A nanobody against the sulfurtransferase subunit TusD

Target, TusD from Methylococcales: MKFALMINGGPYTSQGANSAYGFAVAALAQGHEVLRVFFYGDGVYNAMRDMRPPADEPPLLTGWQALADRHGVDLVICSAAAERRGVLGIGEDVGDSGIAEGFRVAGLGLWVDACLAADRVLVFHG

Starting nanobody: EVQLQASGGGLVQAGGSLRLSCAASGSVFGLYIMAWYRQSPGKERELVAKSDPLITTYADSVKGRFTISNDAAKNTVDLQMNSLKPEDTAVYYCNALVFFLSDKTAEEEDVWGQGTQVTVSS

The predicted pose of the binder on its target:
């Protein structure tokens, strides 16, 4: 089964991002595919390279990066949402943004493409 | 109906080993964050081992002696218990976060298994 996931919430403001990560892990462990995870709205904060989570919380950023590296999960940050929140660099130095390795910035067209390719589309609210 | 079925308990002499197994039954999508707890008479239930994909945690009293492992394809989680002591005598419970697919979303539920008795004699 092929899944497309959207995450609307930040990493530590609600359970949505944690639940989405847990679902992605379970899906991959059962032999399903996670085609794309699209971070929309406040979900863009999940990709911040320099996050310092509390010591008693799982390092979700590292978890997402491992899924991209080991399973080819396509991690996409909504460009408009990221720009609105100031998480991208200014001007010519956009490549020196605070976005962690393993994430790429793109528009909602990639979300639409994922929805057309997936068997199931799930939205995790924050 | 989702159930976790724990097995592998029994009577063993001090210094011996047991392997507990926990299997999910029913219509589940998958398991995430699996744990073993134990409870002795008159005491509160305590965490023994927890397997999070990012972090594995052991109680200090069992560290180095117990090993948690899982088989995601079979939806099972095991606890290998070595060098058992009389103090390890308890009812052992497995626990997991279980995902279900609905028409519109993935649902999650914290599910507990029935206990399995472990008795360690001198």
């Amino acid at each position: 089964m092929k899944f497309a996931l959207m995450i609307n919430g930040g990493p530590y403001t609600s359970q949505g991002a944690n639940s989405a990560y847990g679902f992605a892990v379970a899906a991959l462990a059962q032999g399903h595919e996670v085609l794309r995870v699209f971070f929309y709205g406040d979900g863009v904060y999940n990709a911040m390279r320099d996050m310092r989570p509390p010591a008693d919380e799982p390092p979700l950023l590292t978890g997402w990066q491992a899924l991209a590296d080991r399973h080819g999960v396509d991690l996409v940050i909504c460009s408009a949402a990221a720009e609105r929140r100031g998480v991208l660099g200014i001007g010519e130095d956009v490549g020196d943004s605070g976005i962690a390795e393993g994430f790429r910035v793109a528009g909602l067209g990639l979300w639409v493409d994922a929805c057309l390719a997936a068997d199931r589309v799930l939205v995790f609210h924050g | 109906e989702v159930q976790l079925q724990a097995s592998g308990g029994g009577l063993v002499q001090a210094g011996g080993s047991l392997r507990l197994s926990c299997a999910a039954s029913g219509s589940v999508f998958g398991l995430y964050i699996m744990a073993w707890y134990r409870q002795s008479p008159g005491k509160e239930r305590e965490l023994v081992a927890k397997s999070d994909p990012l972090i594995t945690t052991y109680a200090d009293s069992v560290k180095g002696r117990f090993t948690i492992s899982n088989d995601a394809a079979k939806n099972t989680v095991d606890l290998q218990m070595n060098s058992l002591k009389p103090e390890d005598t308890a009812v052992y419970y497995c626990n997991a976060l279980v995902f279900f697919l609905s028409d519109k979303t993935a649902e999650e539920e914290d599910v507990w298994g029935q206990g399995t008795q472990v008795t360690v004699s001198s």

Residues are numbered sequentially along each chain, without an antibody numbering scheme. Every pose and outcome here comes from structure prediction, and none from a laboratory measurement.

The site centers on a target helix bearing S19, Y21, G22, F23, V25, A26, A27 and Q30, with target F3 and a strand from R120 onward to one side and P58, P59 and L60 to the other. The nanobody lays CDR1 against the helix, CDR2 toward the prolines, and CDR3 across the helix and strand. The starting design is the first lead, and each step is made from and compared with the current lead.

Step 1. L101Y replaces a CDR3 leucine that rests against target F3 and F23. Predicted binding is reduced, and the variant has no reliable pose. Tyrosine is probably too bulky or polar for this spot beside two phenyl rings.

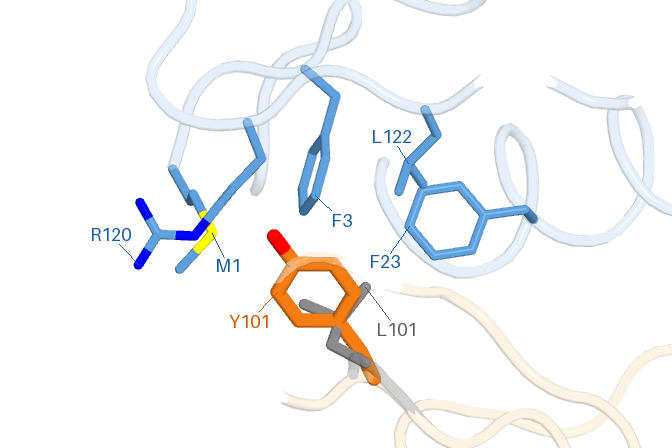
L101Y near target F3, F23 and R120, with the old side chain gray, the new one orange and target residues blue. Only one of the repeated predictions is pictured each time, with dashes for its possible hydrogen bonds; some don't hold up in repeat predictions, and the text doesn't count them.

Step 2. G30D and Y32Q change CDR1, where the glycine grazes target A26 and Q30 and the tyrosine lies over target G22. The result is a large predicted loss, with no dependable placement on the target. A charge near the helix or the removal of a ring could be responsible, and the pair does not separate the two.

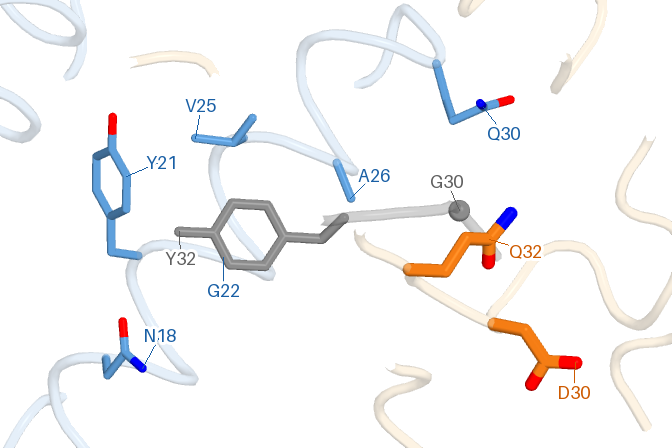
G30D and Y32Q, laid onto the earlier design's pose, near target G22, A26 and Q30.

Step 3. D103A removes a CDR3 carboxylate that only brushes target R120. Predicted binding is essentially unchanged, and the lead stays. The alanine lightly touches target R120 and V121, so the aspartate apparently supplies no important salt bridge.

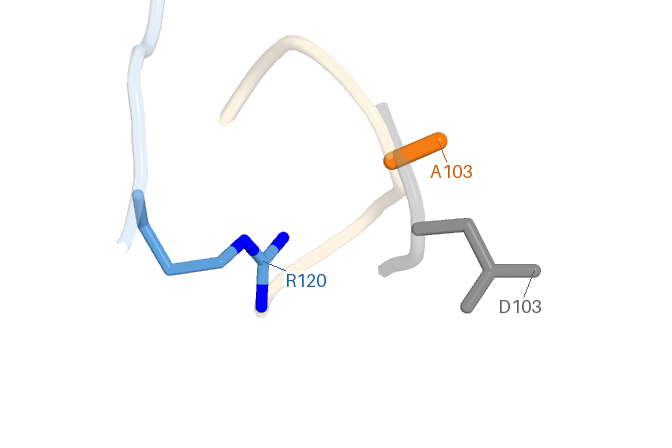
D103A beside target R120.

Step 4. F29M in CDR1 comes with L54V in CDR2. The phenylalanine nestles among target F3, F23, A26, A27 and H32, while the leucine meets target Y21, P58, P59 and L60. This variant is predicted to bind much more weakly, and its pose is uncertain. Trading a rigid ring for a flexible chain and shortening the leucine may loosen two hydrophobic anchors at once, though neither substitution can be singled out.

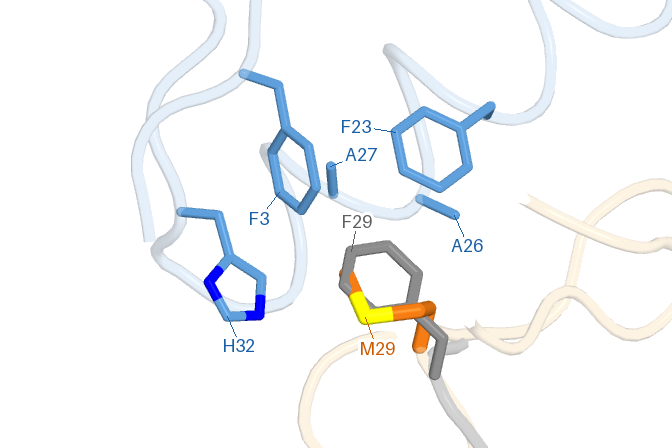
F29M among target F3, F23, A26, A27 and H32.

Step 5. F99L and D103Y alter CDR3, where the phenylalanine covers target G22 and F23 and the aspartate skims target R120. Together they are predicted to be harmful, and no convincing complex emerges. Leucine may cover the helix less well than a flat ring, or the added tyrosine may be hard to accommodate.

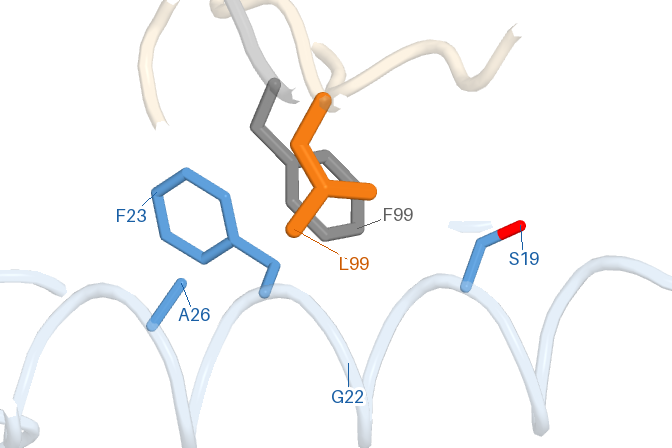
F99L near target S19, G22, F23 and A26.

Step 6. S102D puts a charge at a CDR3 position that makes a backbone hydrogen bond to target R120. The substitution is predicted to be neutral and is not kept. The aspartate only grazes the arginine and the hydrogen bond disappears, suggesting that this bond is dispensable or that nearby opposite charges offset its loss.

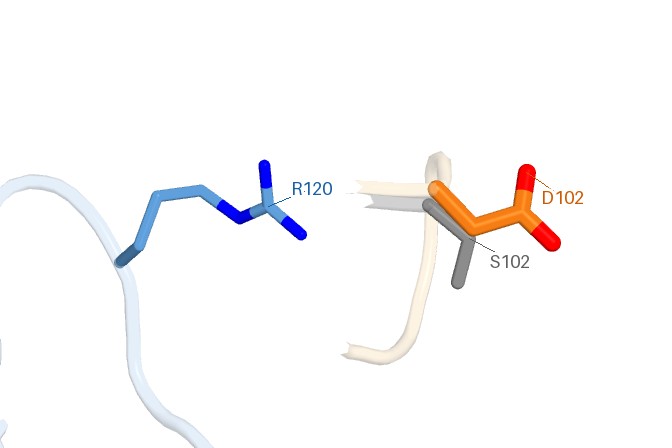
S102D beside target R120.

Step 7. L101I and T105I introduce two isoleucines into CDR3. The leucine sits against target F3 and F23, and the threonine is just within reach of target L122 and V123. Predicted binding falls, and the model cannot place the variant with confidence. Branching closer to the backbone may spoil the fit at binder position 101, or the threonine hydroxyl may be missed.

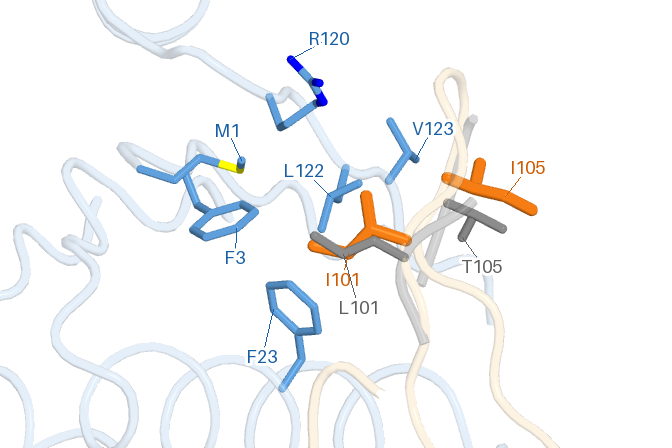
L101I and T105I near target F3, F23, L122 and V123.

Step 8. S102T adds a methyl group to the CDR3 serine that hydrogen-bonds to target R120. It is predicted to be harmless but brings no gain, so serine stays. The backbone bond persists, and there seems to be room for the methyl.

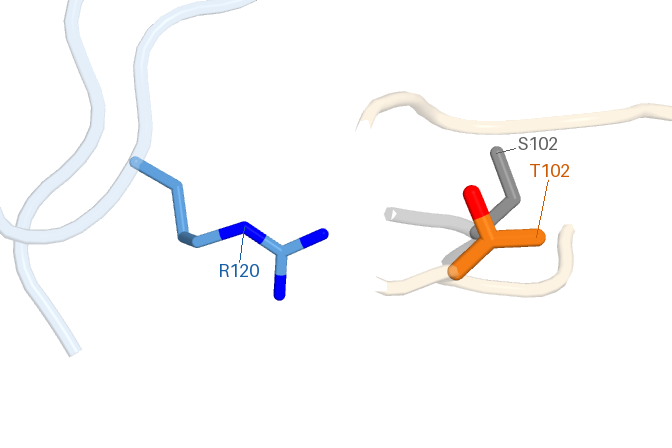
S102T beside target R120.

Step 9. Y32N in CDR1 and L101D in CDR3 replace the tyrosine over target G22 and the leucine against target F3 and F23. The combination is predicted to be deleterious and yields no trustworthy pose. Both substitutions put small polar groups against largely nonpolar surface, so either could account for it.

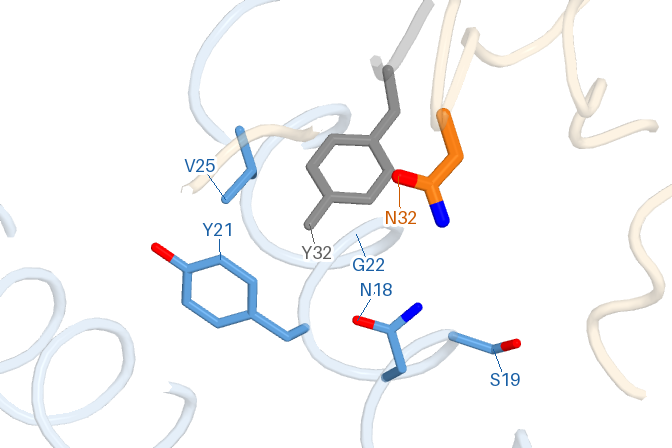
Y32N near target N18, S19, Y21, G22 and V25.

Step 10. Y32W and F99Y enlarge two binder rings, both touching target G22 and the second also touching target F23. The variant is predicted to bind more weakly, with its placement unresolved. Keeping both positions aromatic is not enough, perhaps because the helix leaves little room for an indole or an extra hydroxyl.

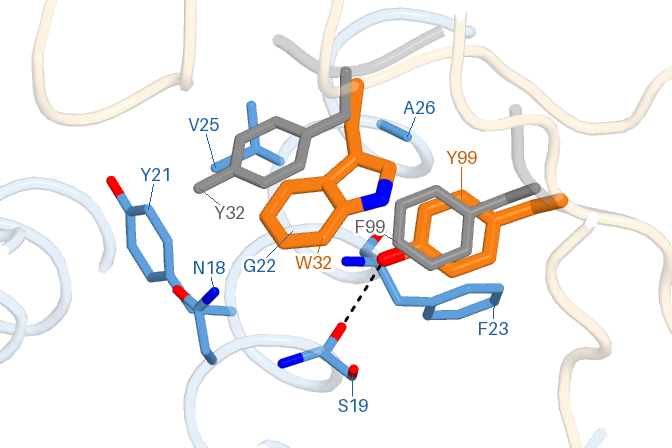
Y32W and F99Y around target S19, G22 and F23.

Step 11. G30A in CDR1 is paired with K104T in CDR3. The glycine lightly contacts target A26 and Q30, and the lysine does the same with target V121 and L122. Predicted binding is improved, and this becomes the current lead. The alanine keeps the same light contacts, while binder T104 forms a backbone-to-backbone hydrogen bond with target V123. Binder T105 also bonds to that valine's backbone, binder L101 gains contact with target R120, and binder F29 loses contact with target A26. Threonine favors extended backbones and may help CDR3 pair with the strand, but alanine could also contribute by steadying CDR1.

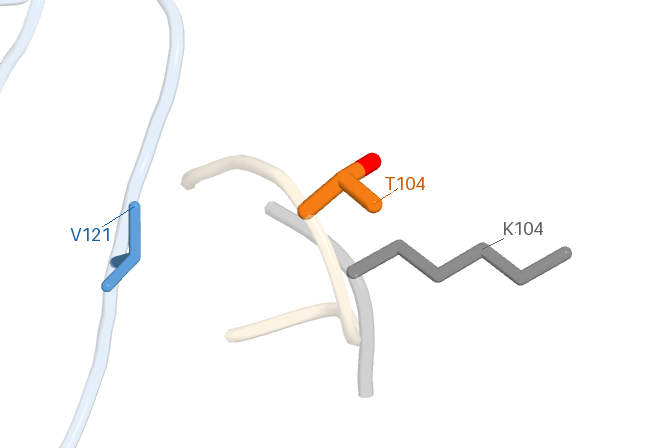
K104T near target V121.

Step 12. Y32F removes the hydroxyl from the CDR1 ring over target G22. This is a predicted gain and is carried forward. The phenylalanine now meets target N18 and S19 as well as G22, and in CDR2, binder P53 gains contact with target Y21 and binder L54 with target L60. Without a hydroxyl to accommodate, the ring probably settles closer to the helix, where glycine leaves an opening.

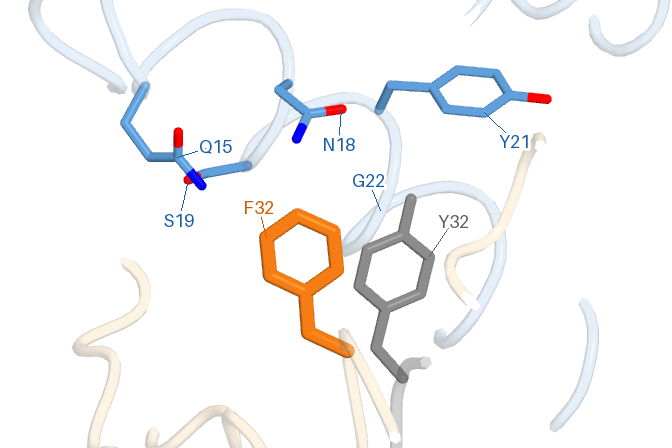
Y32F near target N18, S19, Y21 and G22.

Step 13. S102G strips the side chain from the CDR3 serine bonded to target R120. Predicted binding is reduced, so the lead stands. The backbone bond survives, but binder F32 loses contact with target S19 and binder P53 with target Y21. Since aspartate and threonine are tolerated here in the starting design, glycine's extra flexibility is a plausible cause.

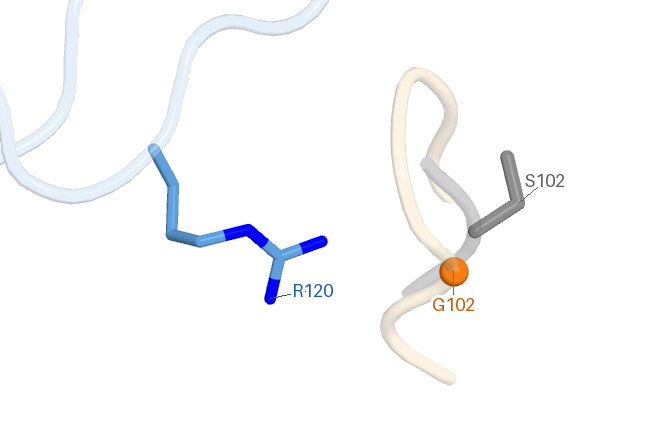
S102G beside target R120.

Step 14. F100V shrinks a CDR3 residue that has no consistent contact with the target. The substitution is predicted to be beneficial and joins the lead. The valine makes no steady contact either, so the contacts do not explain the result. An effect on loop shape is possible.

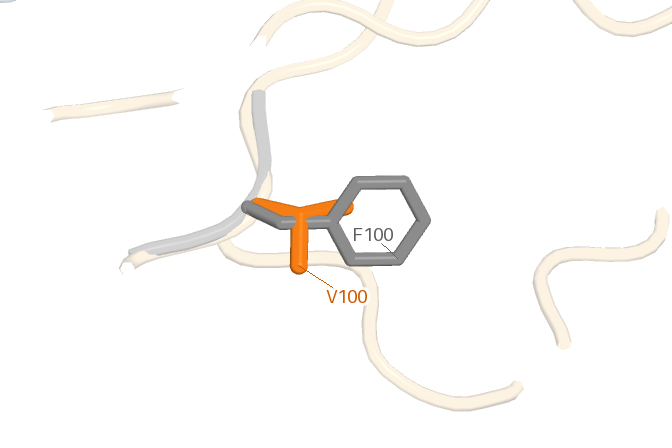
F100V, with no target residue close enough to be drawn.

Step 15. F29Y adds a hydroxyl to the CDR1 residue that sits among target F3, F23, A27 and H32 and makes a backbone hydrogen bond to target Q30. Predicted binding is sharply reduced, with no reliable pose, and phenylalanine stays. The pocket likely lacks the space or a hydrogen-bond partner for the hydroxyl.

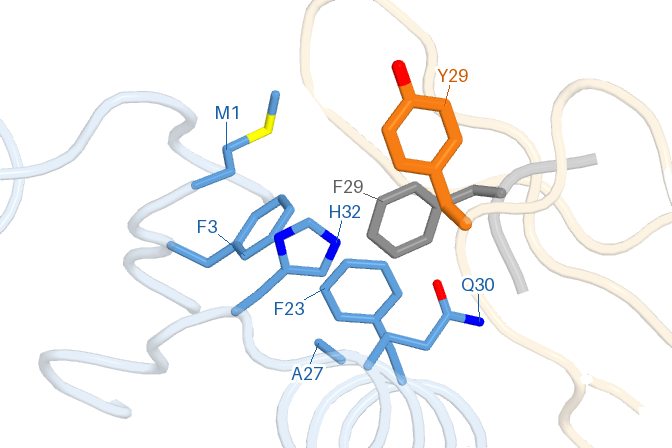
F29Y among target F3, F23, A27, Q30 and H32.

The best design is the lead from step 14, carrying G30A, Y32F, F100V and K104T. It has a confidently modelled interface and is predicted to bind much more tightly than the start.

Final nanobody: EVQLQASGGGLVQAGGSLRLSCAASGSVFALFIMAWYRQSPGKERELVAKSDPLITTYADSVKGRFTISNDAAKNTVDLQMNSLKPEDTAVYYCNALVFVLSDTTAEEEDVWGQGTQVTVSS

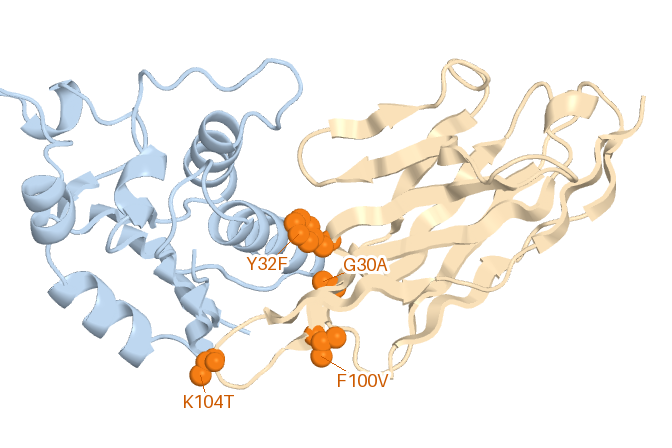
The final complex, with the target pale blue, the binder pale orange and side chains that differ from the start as orange spheres.

For this target, the predictions favor closely fitted nonpolar side chains around the helix. Phenylalanine suits binder position 29, in the pocket by target F3 and F23, and binder position 32, over target G22, and it outdoes tyrosine at both. Binder L101 likewise fares better than tyrosine against target F3 and F23. Binder F99 on the helix and L54 by the target's prolines look worth keeping, although each is changed only in a pair.

At the edges, the favored design has binder T104 and T105 hydrogen-bonded to the backbone of target V123 and binder E108 to target S19, while framework A72 and N75 bond to target Q30. It has alanine at binder position 30, supported only jointly with T104, and valine at position 100, away from direct contact. Binder positions 102 and 103 allow some variety. The predictions argue against glycine at binder position 102 and against added bulk or polar groups in the hydrophobic center of the interface.